Editing an antibody Fv against a DUF2442 domain-containing protein

Target, DUF2442 domain-containing protein from Selenomonadaceae: MRIHPIAVKPLSNYILSVTFSNGEHRHFDVKPYLDIPFFTPLKNMEEFKQVFVNDFTVEWKNGRDIAPHELYDGSVSAPTSV

Starting design, with VH and VL each numbered in sequence from its own first residue: VH: QVQLQESGPGLVAPSQSLSITCTVSGFSLTSYNVNWVRQPPGKGLEWLGMIYHNGNTNYNSALKSRLSISKDNSKSQVFLKMNSLHTDDTARYYCARIVAGLFDYWGQGTTVTVSS VL: DIVLTQSPASLSASVGETVTITCRASGNANNYLAWYQQKQGKSPQLLVYYTNYLADGVPSRFSGSGSGTQYSLKINSLQPDDFGSYYCQHADFPYTFGGGTKLEIK

Structure prediction before any mutation:
């Protein structure tokens, strides 16, 4: 199985904190996705916070999801020195 | 207004290298990803590869050994390099913005002919 | 990698007809399936995404459907402006395109 998310936490400013199957903790910026009409409802922060990991990837309660490969390759390592 | 524009060499000899520049406007390369697609004359579309806002790259596995994609965020430019050209690499080359796996804005494309 | 097989490769139809183009995936595409329209001499344009969502400005006579390995694009009440080529695309890495369908209006 390719690297995929196993946990997710919504952060401020439309950032997701994602834990991946390889043990990495990464941050994914959802803001560019909000330009796509399919994702526009997520501009509402209460909708954005309704996020979870399904069997393969990150999904929102409204049925939107982001493919696991995009989450991984489009994310950055979480800050380590906070 | 989002725009992408390709600039390339036109004619290139076999075994040489291809370099194409994609100049973007209306969005930042530090926030958005860009990919490359080509289309041989009278044929379909072939995805070549992409560069993410964070600098990561992904390539078409069949072409990966010959491809390199890079960018200069401050100049709003994305670069495609392809080595060891064959006549089969003759095509129109497009750059396109990619969000959620969707190619929402395309350049007009630039034709590259590989011929002696 | 997901290989997409489009059919038919070419199609002629009259204005006002309804046509369906199919896209078969070599494995489960998980509804990450998009369609592009390319008019002669122009760049492709996004038409449908996530199987059945229309891109902005696309007329409702276009519709997408499918799941798993079988996907379709339907064009109701074909208009002269609809001629050109249509491509399906797997919208997950590695991104692949179908071989295309050329639609000619009689």
């Amino acid at each position: 199985m390719r690297i995929h998310p196993i946990a997710v936490k919504p952060l401020s400013n439309y950032i997701l904190s994602v834990t991946f199957s390889n043990g990495e903790h990464r941050h994914f910026d959802v803001k560019p996705y909000l330009d796509i009409p399919f994702f526009t409802p997520l501009k509402n922060m209460e909708e954005f916070k309704q996020v979870f990991v399904n069997d393969f990837t990150v999904e929102w309660k409204n049925g939107r999801d982001i493919a696991p490969h995009e989450l991984y390759d489009g994310s950055v390592s979480a800050p380590t020195s906070v | 207004q989002v725009q992408l524009q390709e600039s390339g060499p036109g004619l290139v000899a076999p075994s040489q290298s291809l370099s194409i520049t994609c100049t973007v406007s209306g969005f930042s390369l530090t926030s958005y990803n860009v990919n490359w697609v080509r289309q041989p004359p009278g044929k379909g579309l072939e995805w070549l590869g992409m560069i993410y806002h964070n600098g990561n790259t992904n390539y078409n596995s069949a072409l990966k050994s010959r491809l390199s994609i890079s960018k200069d965020n401050s100049k709003s430019q994305v670069f495609l390099k392809m080595n060891s050209l064959h006549t089969d690499d003759t095509a129109r080359y497009y750059c396109a913005r990619i969000v959620a796996g969707l190619f929402d804005y395309w350049g007009q494309g630039t034709t590259v002919t590989v011929s002696s | 990698d997901i290989v997409l097989t489009q059919s038919p490769a070419s199609l002629s139809a009259s204005v006002g007809e309804t046509v369906t183009i199919t896209c078969r995936a070599s494995g489960n595409a998980n509804n990450y399936l998009a369609w592009y329209q390319q008019k002669q001499g122009k760049s492709p344009q996004l038409l449908v995404y996530y199987t059945n969502y229309l891109a902005d400005g696309v007329p409702s006579r276009f519709s997408g459907s499918g799941s798993g390995t079988q996907y379709s694009l339907k064009i109701n009440s074909l208009q002269p402006d609809d001629f050109g080529s249509y491509y399906c695309q797997h919208a997950d890495f590695p991104y692949t395109f179908g071989g295309g369908t050329k639609l000619e209006i009689k």

The structures and the changes in binding described here are all computed; none has been measured.

1. What happens when the starting design, the first parent, takes the mutations VH N54S/R97I, one in CDR-H2 and one in CDR-H3?

Prediction: binding is greatly reduced, and the parent stays. In the parent, the N54 side chain hydrogen-bonds to the backbone of target D73 and S75. S54 only grazes target V76, and I97 has no lasting contact, where R97 had a slight one with target D35. Bonds from VH N56 and G101 vanish as well. A likely reason is that serine is too short to replace asparagine's amide, though R97I may contribute.

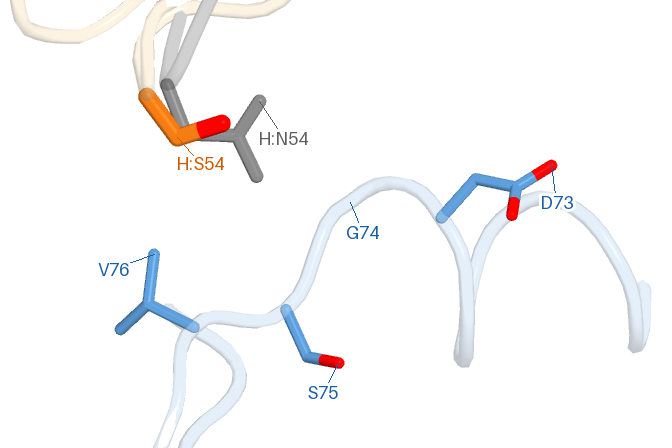
Close-up of VH N54S near target D73, G74, S75 and V76, with the old side chain in gray, the new one in orange and the target's residues in blue. In every panel, a dashed line is a polar contact in that particular model; the text goes by what most predictions agree on, which may be fewer bonds.

2. Does threonine suit the same CDR-H2 position, in the step VH N54T with VL Y95T in CDR-L3?

Prediction: this step comes out behind the parent, which is kept. T54 stays near target D73, S75 and V76 but touches them only lightly, and the two hydrogen bonds of N54 are gone. VL Y95 had just a slight contact with target E70, and T95 has none that lasts. VL Y32 and D92 also lose their contact with target A67. Threonine has no amide group, which may be why it cannot stand in for asparagine, but the two mutations are not separated.

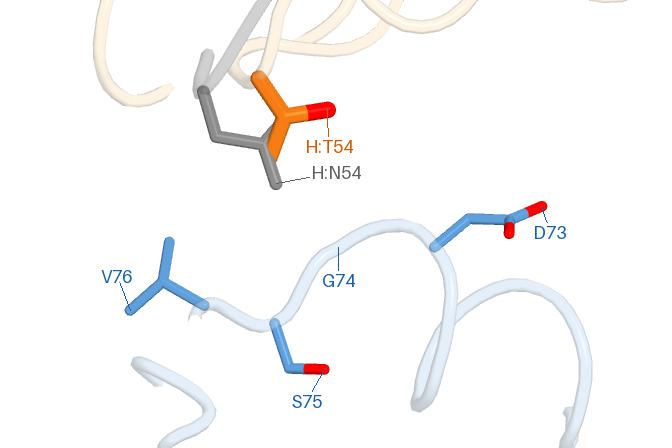
Close-up of VH N54T near target D73, G74, S75 and V76.

3. How does the parent respond to an acid at the tip of CDR-H3 and a smaller residue in CDR-L3, with VH G101D and VL D92S?

Prediction: the step is expected to bind far more weakly, so the parent remains. There, the backbone of G101 hydrogen-bonds to target E70, and VL D92 lies against target A67. The model does not place the new interface with confidence, so the new contacts cannot be read. One plausible cause is repulsion between D101 and the like-charged target E70, but D92S is not ruled out.

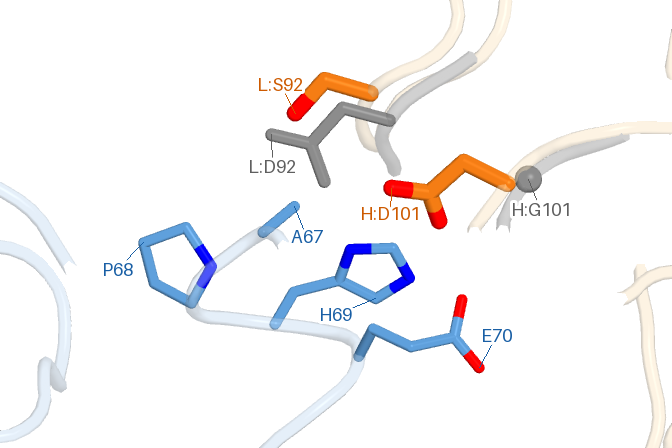
Close-up of VH G101D and VL D92S near target A67, P68, H69 and E70.

4. What if the CDR-H3 glycine becomes histidine, together with a mutation in CDR-L2: VH G101H and VL D56F?

Prediction: this pair is predicted to impair binding severely, and the parent is unchanged. G101 offers its backbone to target E70, while VL D56 has only a passing contact with target P37. No reliable placement of the mutated interface emerges. The bulk of histidine where glycine had no side chain may be the problem, though D56F changes size and charge too.

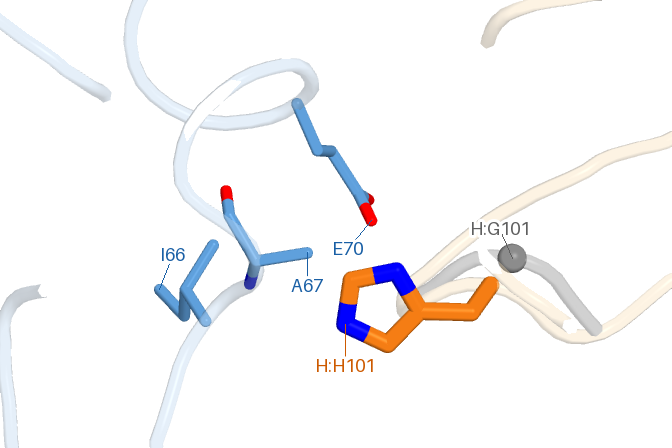
Close-up of VH G101H near target I66, A67 and E70.

5. Can greasy side chains serve in CDR-H2 and CDR-H3, with VH N56V/G101L and, in CDR-L2, VL A55E?

Prediction: the step falls far behind in the prediction and is not carried forward. In the parent, the N56 side chain hydrogen-bonds to the backbone of target D73, and the G101 backbone bonds to target E70; VL A55 has no lasting contact. The new arrangement is too uncertain to interpret. Valine's side chain cannot hydrogen-bond, which may account for part of the loss, but three mutations are mixed here.

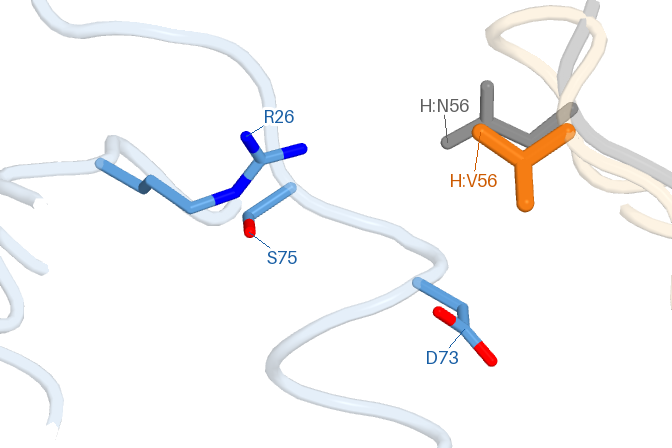
Close-up of VH N56V near target R26, D73 and S75.

6. Is an aromatic ring needed in the middle of CDR-H2, or will an aliphatic side chain do, as in VH Y52L with VL P94S in CDR-L3?

Prediction: binding is much reduced, and the parent holds its place. Y52 lies against target D73 and G74, whereas VL P94 merely brushes target R2. The mutated complex has no trustworthy pose. Leucine lacks tyrosine's ring and hydroxyl, a reasonable explanation for the drop, although P94S came along with it.

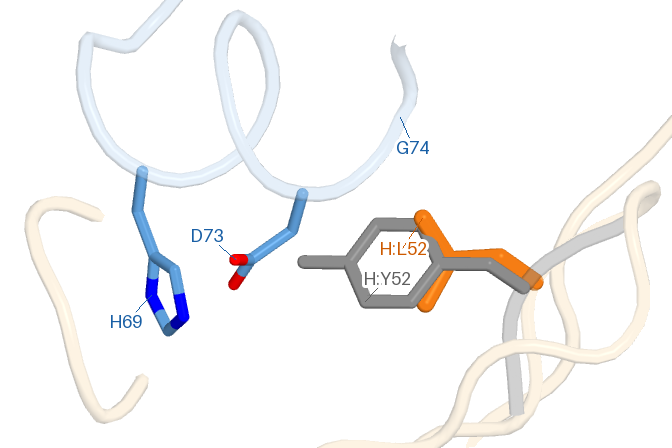
Close-up of VH Y52L near target H69, D73 and G74.

7. What does a small change in CDR-H1 do when paired with the CDR-L3 mutation already seen in step 3: VH S31T and VL D92S?

Prediction: the step is predicted to bind more tightly, and both mutations pass into the new parent. The contacts do not explain why. T31 touches target P32 as lightly as S31 did, S92 keeps only a faint contact with target A67, and the backbone bond from VH G101 to target E70 disappears. D92S therefore appears in one step that loses and one that gains, and neither isolates its effect.

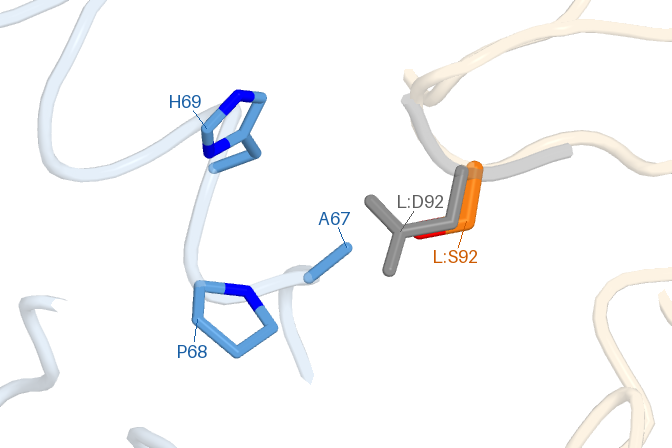
Close-up of VL D92S near target A67, P68 and H69.

8. Two neighboring asparagines in CDR-L1 have no lasting contact with the target. What follows from VL N30R/N31H?

Prediction: binding improves, and the parent now carries R30 and H31 as well. R30 lies against target F56, and H31 hydrogen-bonds to target D65. The VH G101 backbone bond to target E70 returns and VH A100 reaches target F39, while VH Y32 gives up its bond to target D35. The gain plausibly comes from longer, polar side chains suited to an acidic neighbor, but the two mutations are not tested apart.

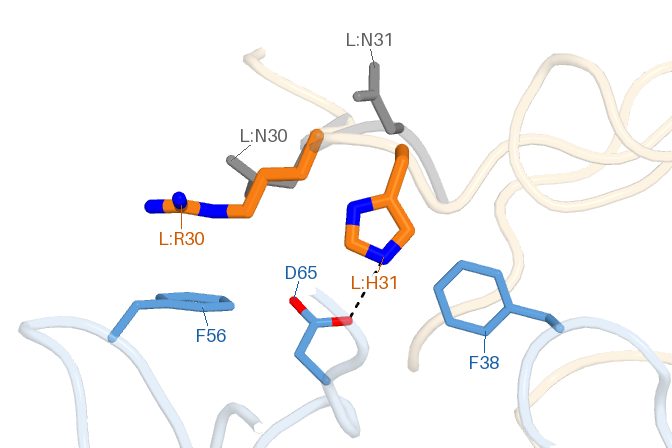
Close-up of VL N31H and N30R near target F38, F56 and D65.

9. How much rests on the CDR-H1 tyrosine and a CDR-H3 leucine, tested by VH Y32D/L102I?

Prediction: binding is unchanged, and the parent is kept. Y32 had rested on target P32 and L102 on target I36; D32 and I102 hold neither contact steadily. VL Y53 gains a hydrogen bond to target R64, which may offset the losses. At the least, the result suggests that the Y32 ring is not indispensable.

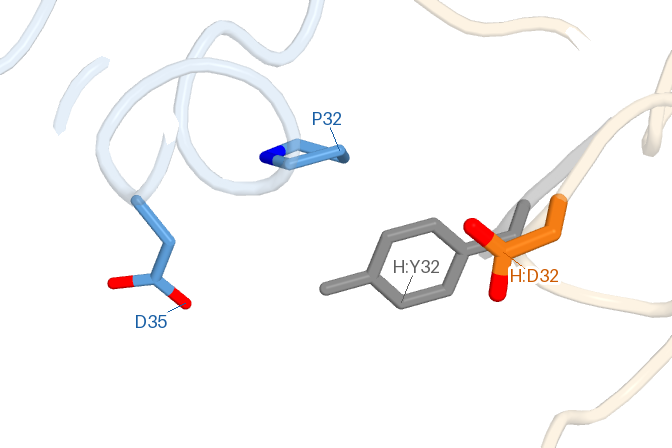
Close-up of VH Y32D near target P32 and D35.

10. What if three of the mutations carried so far are reversed, with VH T31S and VL R30N/H31N?

Prediction: the reversal comes out behind, so the parent keeps T31, R30 and H31. N30 loses the contact with target F56, and N31 loses the hydrogen bond to target D65. VH A100 also leaves target F39, though VH Y32 regains its bond to target D35. S31 and T31 touch target P32 about equally. The shorter, uncharged asparagines are the likelier cause, an inference consistent with step 8.

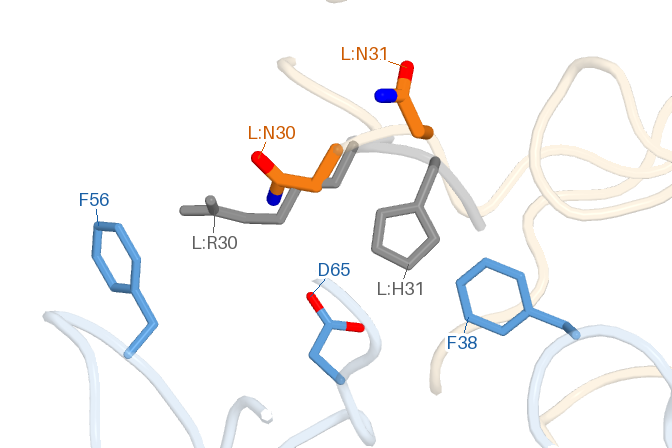
Close-up of VL H31N and R30N near target F38, F56 and D65.

11. Can aliphatic side chains replace a tyrosine in CDR-H1 and a histidine in CDR-H2, as VH Y32I/H53L?

Prediction: the step is predicted to impair binding, and the parent stays. I32 loses the contact with target P32, and L53 loses the H53 side chain's hydrogen bond to the backbone of target G74. Bonds from VH N54, N56 and G101 go too, while VL Y95 gains contact with target E70. Leucine's inability to hydrogen-bond probably matters, since step 9 showed no penalty when Y32 was lost alongside a different change.

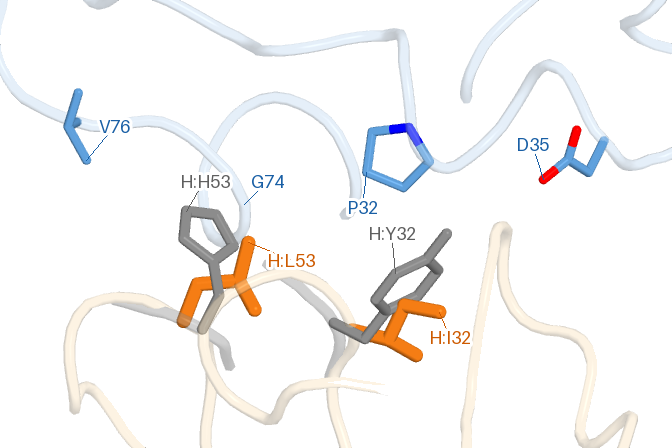
Close-up of VH Y32I and H53L near target P32, D35, G74 and V76.

12. What is the effect of removing one aromatic side chain from CDR-L2 and adding another in CDR-L3, with VL Y53G/A91Y?

Prediction: predicted binding is strongly reduced, leaving the parent in place. Y53 had covered target F38, and G53 has no side chain to do so. Y91 makes only a slight contact with target H69. Nearby, VL Y49 leaves target I36 and VL Y50 leaves target F39; new hydrogen bonds from VH Y32 and VL Y95 do not make up for it. Loss of aromatic surface is the simplest reading, with A91Y a possible contributor.

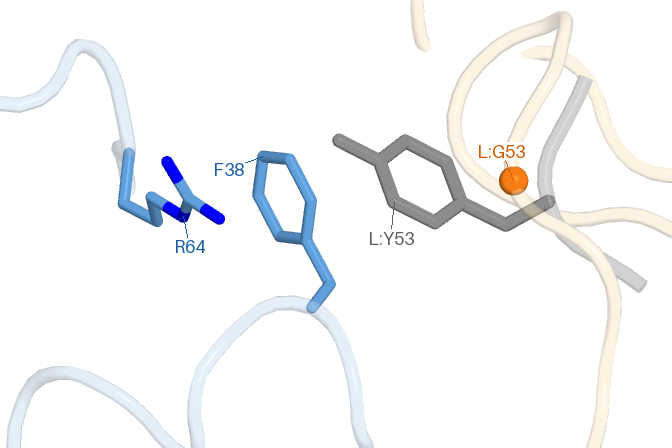
Close-up of VL Y53G near target F38 and R64.

13. What happens when charge is placed at a framework tyrosine, in the step VH H53N with VL R30K/Y49R?

Prediction: it is predicted to bind far more weakly than the parent, which is retained. Y49 had rested on target I36 and F38 and bonded to the F38 backbone; R49 meets only target P37. N53 barely reaches target G74. K30 does form a salt bridge with target D65, but gives up target F56. A charged side chain probably suits this greasy patch poorly, though all three mutations may share the blame.

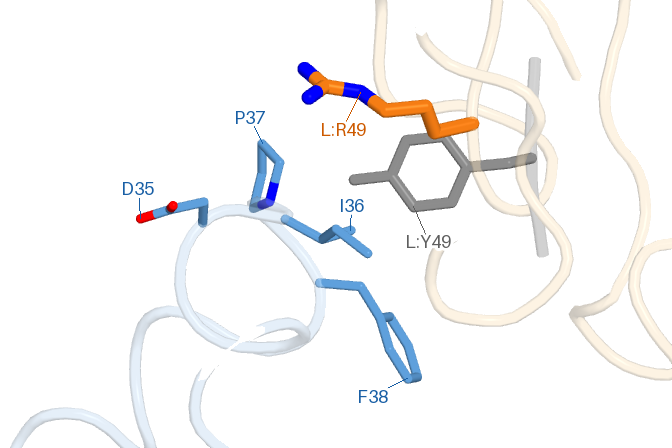
Close-up of VL Y49R near target D35, I36, P37 and F38.

14. Which way does the balance move when CDR-H3 takes three mutations at once, VH I98T/G101T/L102I?

Prediction: this step comes out ahead, and all three mutations join the parent. T101 lies against target E70 in place of the glycine's backbone bond, I102 keeps contact with target I36, and residue 98 has no lasting contact before or after. VH Y52 gains contact with target E70 and a bond to the H69 backbone, and VL Y32 bonds to the A67 backbone. Some contacts from VH Y32, VL Y32 and VL Y49 are lost. Threonine may succeed at 101 by being small, but the credit is shared.

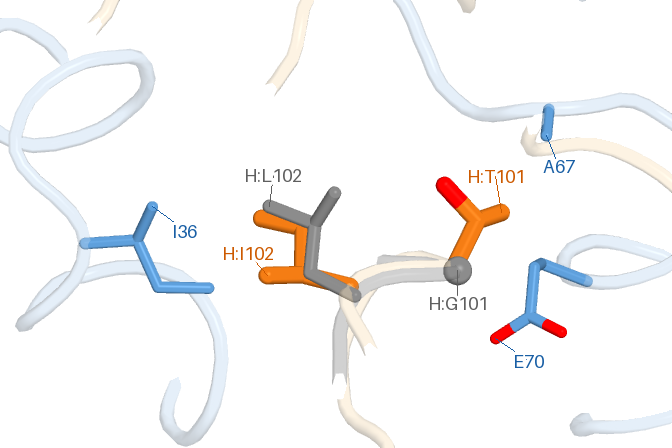
Close-up of VH G101T and L102I near target I36, A67 and E70.

15. Would a smaller ring serve in CDR-H2, in the step VH Y52H/V99T with VL R30P?

Prediction: binding is much weaker in the prediction, and the parent stands. H52 still rests on target D73 and G74 but loses target H69 and E70. T99 keeps target I36 and loses target P32 and Y33, while P30 no longer reaches target F56. A new bond from VL Y95 to target E70 does not compensate. Each new side chain covers less of the target, which fits the result without ranking the three.

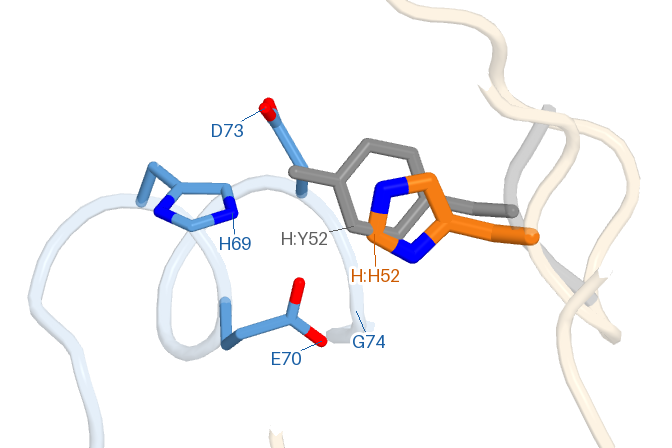
Close-up of VH Y52H near target H69, E70, D73 and G74.

16. How does trimming both chains turn out, with VH I102V in CDR-H3 and VL Y32A in CDR-L1?

Prediction: the step is far behind, so nothing changes in the parent. I102 rests on target I36. VL Y32 does more, hydrogen-bonding to target D65 and to the backbone of target A67, which it also covers. The altered complex cannot be placed confidently. Alanine can supply neither the ring nor the hydroxyl, so Y32A is the more likely culprit, though this remains an inference.

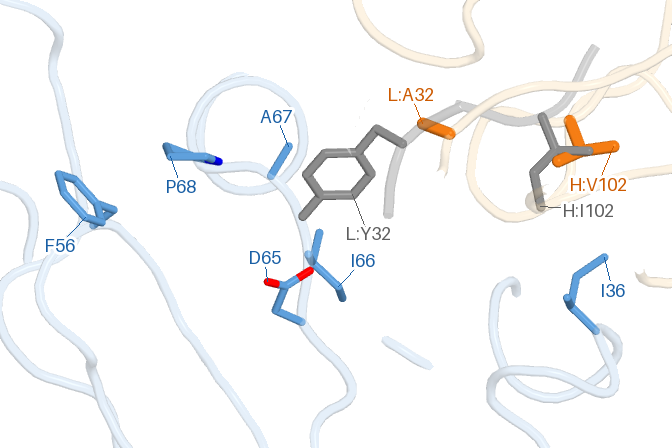
Close-up of VL Y32A and VH I102V near target I36, F56, D65, I66, A67 and P68.

17. Can a polar side chain replace the CDR-H3 isoleucine while CDR-L3 loses an aromatic, as VH I102Q with VL F93L?

Prediction: binding is reduced, and the parent is kept. Q102 has only a slight contact with target I36, while L93 still covers target H69. VH Y52 loses target H69 and E70, and VH A100 loses target F39. VL R30 gains a salt bridge with target D55, yet the step still falls short. A polar amide is probably a poor match for target I36, with F93L as a second possible cause.

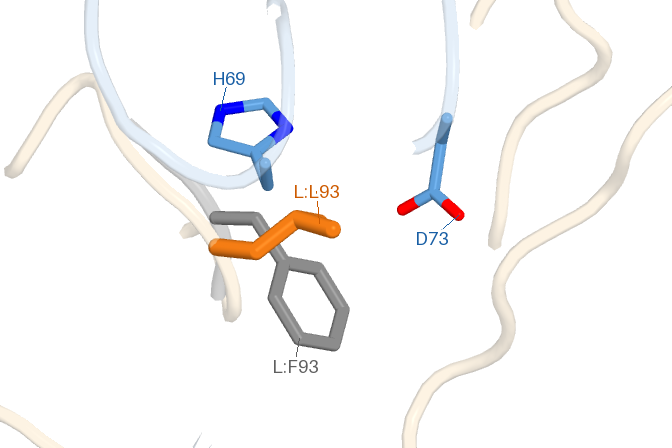
Close-up of VL F93L near target H69 and D73.

The best design is therefore the parent from step 14, carrying VH S31T/I98T/G101T/L102I and VL N30R/N31H/D92S. It is predicted to bind far more tightly than the starting design: VH: QVQLQESGPGLVAPSQSLSITCTVSGFSLTTYNVNWVRQPPGKGLEWLGMIYHNGNTNYNSALKSRLSISKDNSKSQVFLKMNSLHTDDTARYYCARTVATIFDYWGQGTTVTVSS VL: DIVLTQSPASLSASVGETVTITCRASGNARHYLAWYQQKQGKSPQLLVYYTNYLADGVPSRFSGSGSGTQYSLKINSLQPDDFGSYYCQHASFPYTFGGGTKLEIK

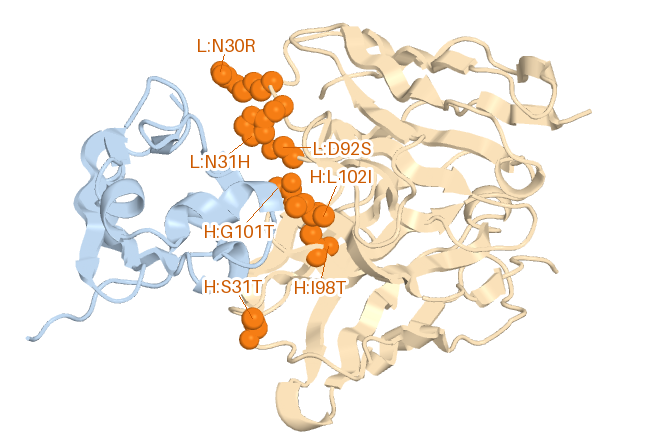
The whole final complex, with the target in pale blue, the binder in pale orange and the side chains that differ from the start as orange spheres.

What does this target want from a binder? The predictions favor hydrogen-bonding side chains in CDR-H2 along target D73 to S75: asparagine at VH 54, where serine and threonine both fell behind, and probably asparagine at 56 and histidine at 53. They favor tyrosine at VH 52, since leucine and histidine each came with a large loss. In CDR-H3, position 101 seems to want a small residue. Glycine works and threonine sits in the best design, whereas aspartate, histidine and leucine all appeared in losing steps. Position 102 suits an aliphatic side chain facing target I36; glutamine did worse, and valine remains unresolved.

On VL, the greasy patch around target I36, F38 and F39 favors the tyrosines at 49, 50 and 53, so avoid charge at 49 and glycine at 53. Tyrosine at VL 32 looks valuable beside target D65 and A67. Arginine at 30 and histidine at 31 look helpful near target F56 and D65, as both adding and reversing them suggest. VH Y32 appears more tolerant. Nearly all these lessons come from mutations made together, so they are leanings to test one at a time, not settled rules.